# Nanobody mutations at a response regulator surface

A loop phenylalanine, flanked by a proline and an aspartate, is the landmark of this site on a response regulatory domain-containing protein from Burkholderiaceae. Around it lie mostly nonpolar helical residues and loops bearing both positive and negative charges.

Target sequence: MPRLEKQLQDQRVMVVEDDYLVALALSSLLEEAGASVVGPISRAQEAVTLIEEGKEHIDAAILDVDLNGEKSYAVADALASRRIRFVFATGYGADAVAQPYRHYPRCQKPFDHQALFRALMAQGN

Starting nanobody: QLQLVESGGGLVQAGGSMRLSCAASRNIRYFYMGWHRQAPGKQRELVAKIEGDSTDYADSVKGRFTISRDNTKNTVYLQMNSLKVEDTAVYYCAASIFAGGWDYWGQGTQVTVSS

Predicted starting complex, target first:
Amino acid sequence: MPRLEKQLQDQRVMVVEDDYLVALALSSLLEEAGASVVGPISRAQEAVTLIEEGKEHIDAAILDVDLNGEKSYAVADALASRRIRFVFATGYGADAVAQPYRHYPRCQKPFDHQALFRALMAQGN
Amino acid sequence: QLQLVESGGGLVQAGGSMRLSCAASRNIRYFYMGWHRQAPGKQRELVAKIEGDSTDYADSVKGRFTISRDNTKNTVYLQMNSLKVEDTAVYYCAASIFAGGWDYWGQGTQVTVSS
């Protein structure tokens, strides 16, 4: 494992991802960087409910664009309405994010972890 | 859990061709996939990797080896042409979700190139 400088110390990061191995790898990476994981959550509706109930403090989120064949824009809207910063995790190539959502940060899978951390911590989130 | 199983290795004459296959137990669409090799007495080295549609090769194999994948079969291939005796090695399939390391490895398949 690369040495992670605790770049995300004490951050609570929600992971919304439907692929079990990706979700597990993201959770492990975040914990090694000092974060606590909210989730991982594989279903958009469950994520929206958790965000809207407000029982969990969330500092940032990593949000898969495609969850079980559906776009995750409802989750993005819920996060944005609570001013929670997030980064979209996208597939390769032609997996375009719909125009109203293109201003959010994006990281393409498979991930570069430093690029992911930079996107999570980017200004304007 | 991701399991990787290599096949297709064996004995081949110098100048010949061989195709290796790596069967994955799960969808590999979002993984870095790569082939490594370890010759006797040498360190393991990356031979080829594929990420989405992007490919990269070690200088020693450029123009002779081609990595490809079929996501519908969860399989990665290494087509090896114009084989040389120095290509003799155990070839390993590897995968990773993150750049900078390889988290999943196959058992290896022996390729022996005879002159």

All structures and binding effects here are computed, not measured. Numbering runs sequentially along each chain and follows no antibody scheme. Each mutant is made from the working design, the best so far, and compared with it. At first this is the starting nanobody, which cannot be placed reliably on the target.

## 1. F31L/Y32A

F31L/Y32A removes neighboring aromatic rings from the binder's CDR1 and leaves predicted affinity about the same. Neither version has a dependable pose, so the result says little about what the rings could do in a formed interface. Both original residues stay.

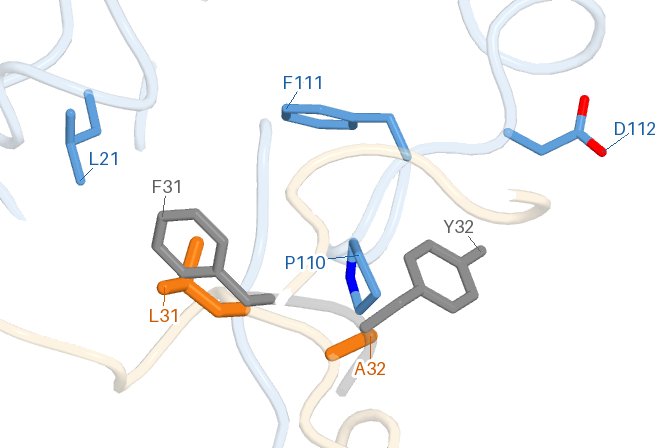
Binder mutations F31L/Y32A, with old side chains in gray, new ones in orange, and target L21, P110, F111 and D112 in blue. These views use one predicted model apiece and draw its polar contacts as dashes; the text follows the consensus of the predictions, so the two can differ.

## 2. Y104T

With Y104T in CDR3, the mutant scores below the working design. Threonine keeps a hydroxyl but lacks the ring and reach of tyrosine. The binding geometry remains uncertain, so no contact explains the loss, and Y104 is retained.

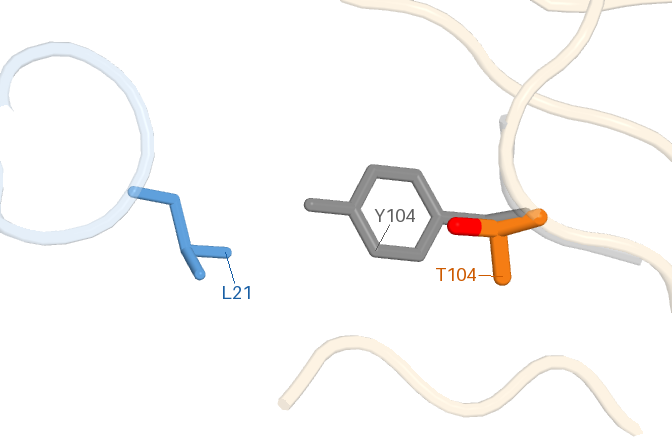
Binder mutation Y104T, shown with target L21.

## 3. Y30D

Y30D, in CDR1, is predicted to strengthen binding greatly. The nanobody now takes up a well-defined position, with its D30 lying against target K109 and forming a salt bridge to it. Tyrosine offers no negative charge to pair with this loop lysine, so the carboxylate plausibly helps anchor the binder. Y30D enters the working design.

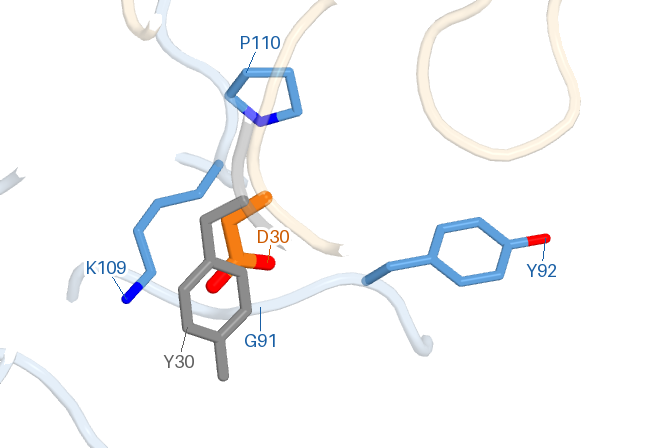
Binder mutation Y30D, shown with target G91, Y92, K109 and P110.

## 4. E51A

E51A shortens a CDR2 side chain, and the modelled interaction gets stronger. Both glutamate and alanine touch target P110, so the gain involves no new partner. A methyl group may suit the nonpolar proline ring better than a carboxylate, which is costly to shield from water. The working design now carries Y30D/E51A.

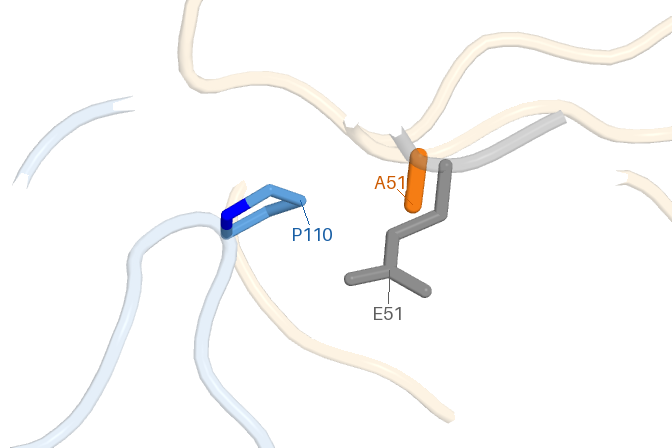
Binder mutation E51A, shown with target P110.

## 5. F98S/Y104D

Predicted affinity is far lower for the CDR3 double mutant F98S/Y104D. In the working design, F98 nestles among target A25, L26, L29, F111 and H113, while Y104 only grazes target L21. The mutant has no reliable placement.

Serine cannot fill that largely hydrophobic patch, which makes F98S a likely cause. However, the mutations come together, and replacing Y104 is also unfavorable in mutant 2, so either could contribute. Neither is kept.

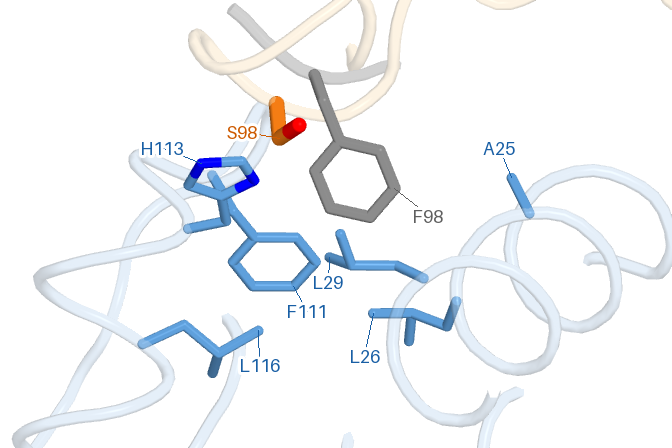
Binder mutation F98S, shown with target A25, L26, L29, F111 and H113.

## 6. I97F

I97F, also in CDR3, is predicted to weaken binding. Binder I97 rests on the helical residues L21, V22 and A25 of the target and makes a backbone-to-backbone hydrogen bond with target F111. Phenylalanine preserves that bond and the V22 and A25 contacts, but leaves L21 and reaches target K109 and F111. The ring may be too bulky to sit comfortably between helix and loop, despite its new neighbors. I97 stays.

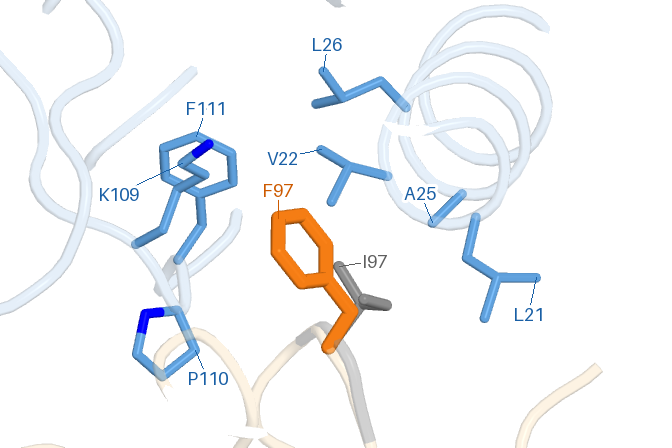
Binder mutation I97F, shown with target L21, V22, A25, K109 and F111.

## 7. Y32L/I97Y

Y32L/I97Y changes CDR1 and CDR3 together and scores far below the working design. Binder Y32 normally lies against target P110 and F111 and hydrogen-bonds to the F111 backbone. A leucine side chain cannot make that bond, and tyrosine at 97 may repeat the crowding suspected for phenylalanine. The mutant's pose is too uncertain to check either idea, and the pair is dropped.

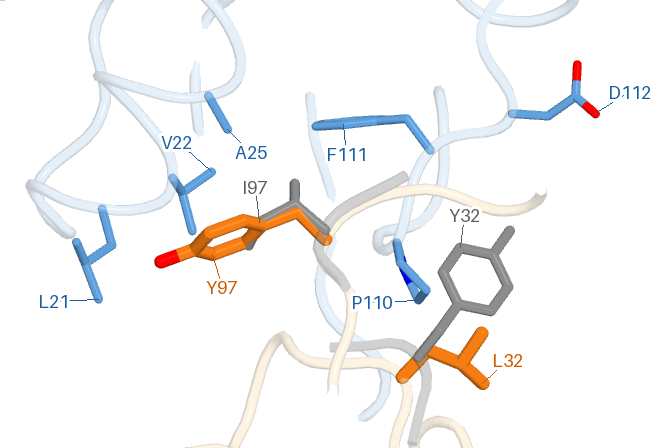
Binder mutations Y32L/I97Y, shown with target L21, V22, A25, P110 and F111.

## 8. Y32K/A51S

With Y32K/A51S, spanning CDR1 and CDR2, the modelled interaction gets weaker. Binder K32 still touches target P110 but loses both the packing and the hydrogen bond to F111. Binder S51 keeps its contact with P110 and adds target Y92.

Other binder residues shift too: D53 loses its hydrogen bond and packing with target Y92, and I97 trades side-chain contact with target A25 for F111. The result fits a useful role for tyrosine at 32, though the serine's share is unknown. The working design is unchanged.

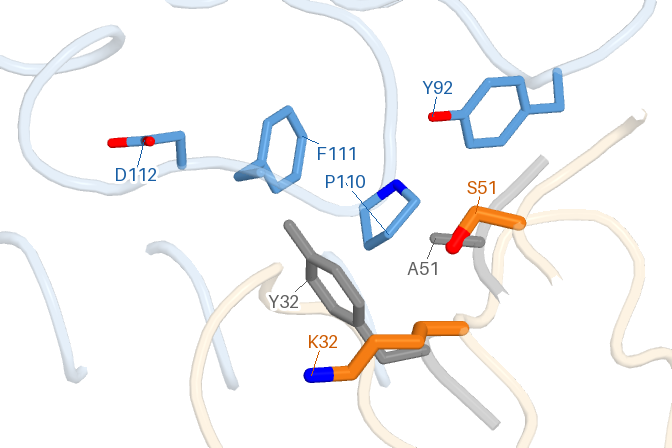
Binder mutations Y32K/A51S, shown with target Y92, P110, F111 and D112.

## 9. D30Y

D30Y restores the original CDR1 tyrosine, now alongside A51, and predicted affinity is lower. The ring contacts target V22 and K109, but the salt bridge to K109 and a hydrogen bond to the target Y92 backbone disappear. Binder D53 also loses its hydrogen bond to Y92. The polar contacts of aspartate apparently outweigh its closeness to the like-charged target D19, and D30 is retained.

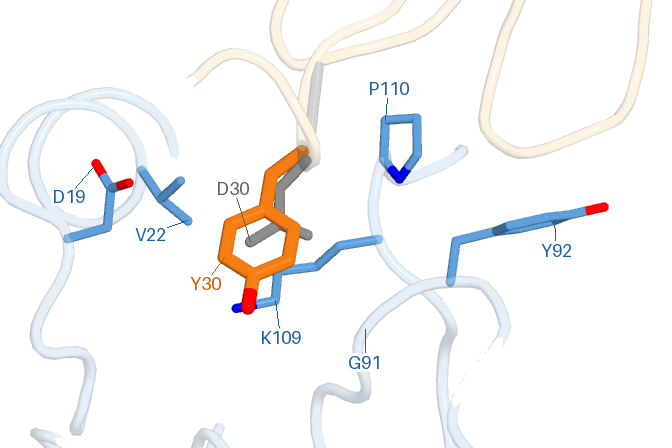
Binder mutation D30Y, shown with target D19, V22, Y92 and K109.

## 10. R26N

R26N, in CDR1, makes no appreciable difference to predicted binding. Arginine forms a salt bridge with target D19 and leans on target L21, whereas asparagine keeps only the L21 contact. This bridge seems to add little, perhaps because fixing a long, well-hydrated side chain costs about as much as the pairing returns. The mutation is not adopted.

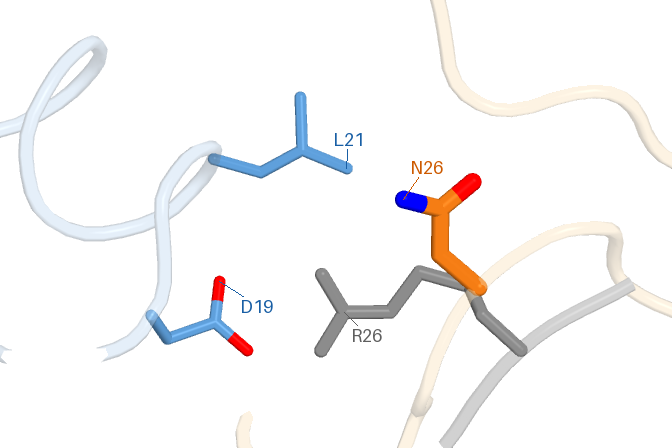
Binder mutation R26N, shown with target D19 and L21.

## 11. D30I/I97V

D30I/I97V, in CDR1 and CDR3, is predicted to weaken binding. Binder I30 touches target V22 and K109 without the salt bridge or backbone hydrogen bond of aspartate, and binder D53 parts from target Y92. Binder V97 keeps target A25 and the backbone bond to F111, but no longer reaches L21 or V22. Losing the charge at 30 could account for the decline, as in mutant 9, but this pair does not isolate the valine's effect. Neither mutation is taken from this mutant.

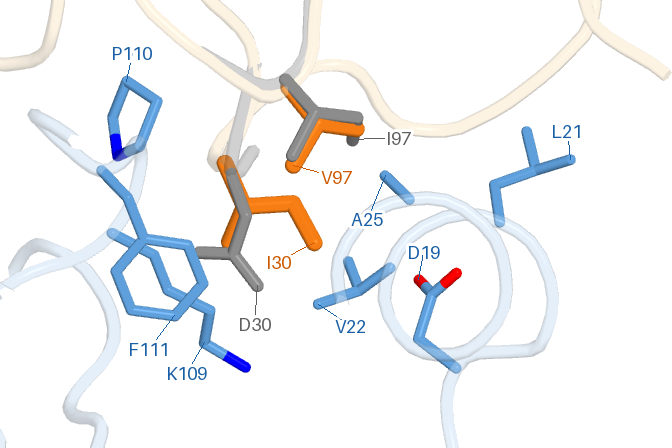
Binder mutations D30I/I97V, shown with target L21, V22, A25, K109 and F111.

## 12. R26Q

The R26Q mutant scores about level with the working design. Glutamine replaces the salt bridge to target D19 with a hydrogen bond and maintains contact with target L21. As with asparagine, a neutral amide appears to serve as well as a positive charge here. The working design remains Y30D/E51A.

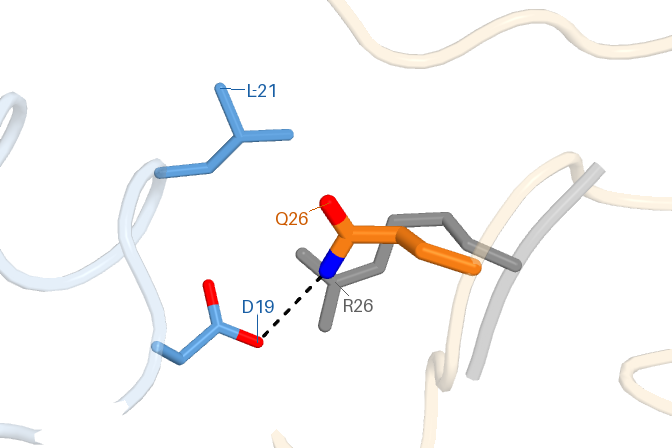
Binder mutation R26Q, shown with target D19 and L21.

## 13. R29T/D30F

R29T/D30F alters adjacent CDR1 residues, and the modelled interaction gets weaker. Binder R29 lies against target Y92, which the shorter threonine hardly reaches. Binder F30 meets target G91 and K109 but lacks the polar bonds of aspartate, while binder D53 again loses its hold on Y92. Either the looser fit around Y92 or the missing salt bridge could be responsible. Both mutations are set aside.

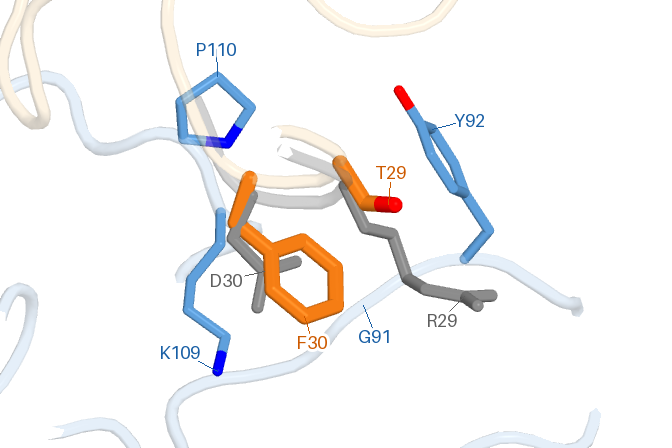
Binder mutations R29T/D30F, shown with target G91, Y92, K109 and P110.

## 14. D30F

On its own, D30F lowers predicted affinity. The ring contacts target V22, G91 and K109, at the expense of the K109 salt bridge and the bond to the Y92 backbone. Binder R29 is still present and D53 keeps its contacts, which points to position 30 itself. Tyrosine, isoleucine and phenylalanine all touch K109, so packing alone seems a poor substitute for the carboxylate. D30 stays.

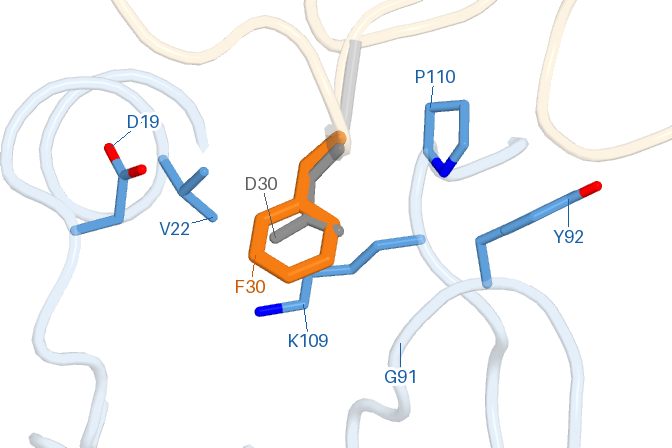
Binder mutation D30F, shown with target V22, G91, Y92 and K109.

## 15. F31N

F31N, in CDR1, scores below the working design. Phenylalanine rests against target L21, while asparagine gives up that contact and only brushes target P110. A small polar amide probably cannot cover the helical leucine as the ring does. F31 is retained.

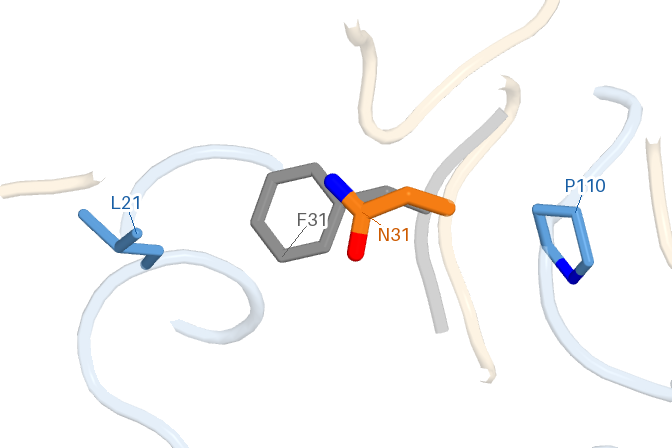
Binder mutation F31N, shown with target L21 and P110.

## 16. R26Q/I97V

R26Q/I97V, in CDR1 and CDR3, is predicted to strengthen binding. Binder Q26 again exchanges the salt bridge to target D19 for a hydrogen bond and still touches L21. Binder V97 keeps target V22 and A25 but loses L21 and the backbone bond to F111. Binder D30 also comes near the like-charged target E17.

Since R26Q alone changes little, the gain probably comes from I97V, by itself or in concert with glutamine. The contacts do not explain it, although an easier fit for a smaller residue would agree with the aromatic mutants at 97. On that reading, D30I masks the benefit in mutant 11. Both mutations join the working design.

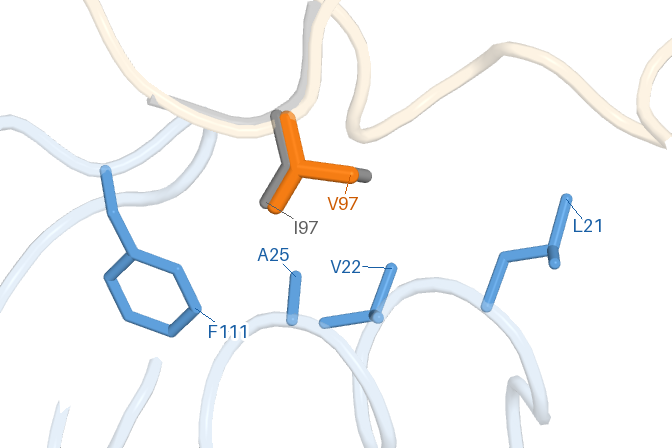
Binder mutation I97V, shown with target L21, V22, A25 and F111.

## The final design and what the predictions favor

The best design overall carries R26Q/Y30D/E51A/I97V, and its predicted affinity is far higher than that of the start.

Final sequence: QLQLVESGGGLVQAGGSMRLSCAASQNIRDFYMGWHRQAPGKQRELVAKIAGDSTDYADSVKGRFTISRDNTKNTVYLQMNSLKVEDTAVYYCAASVFAGGWDYWGQGTQVTVSS

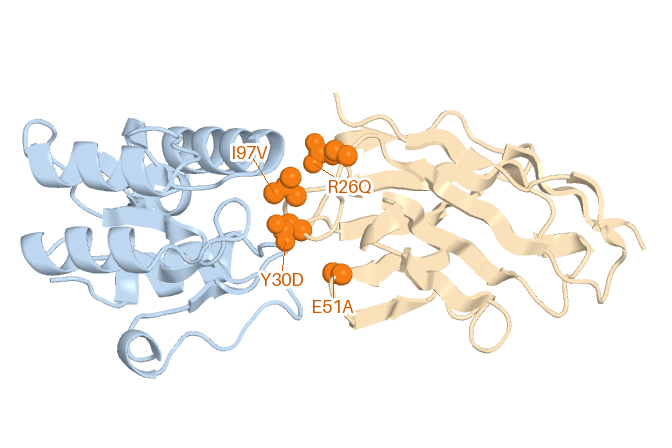
The whole final complex, with the target in pale blue, the binder in pale orange and side chains that differ from the start as orange spheres.

Along the target's loops, the predictions most clearly favor aspartate at binder position 30, paired with target K109. They also favor a small alanine over glutamate at 51, against target P110. Tyrosine at 32 covers target P110 and F111 and hydrogen-bonds to their backbone, though its support comes only from double mutants. Binder D53 against target Y92 and a backbone bond from binder A99 to target F111 complete this side, and neither position is tested directly.

Along the helical surface, the predictions favor nonpolar side chains of suitable size: phenylalanine at 31 over target L21 and V22, a compact valine at 97 against V22 and A25, and probably phenylalanine at 98 in the patch formed by A25, L26, L29, F111 and H113. Binder position 26 is permissive, accepting arginine, asparagine or glutamine.

The changes to avoid, by these predictions, are aromatic or aliphatic replacements at 30, a small polar residue at 31, glutamate at 51 and a bulky ring at 97. Less certainly, the rings at 32, 98 and 104 are best left in place.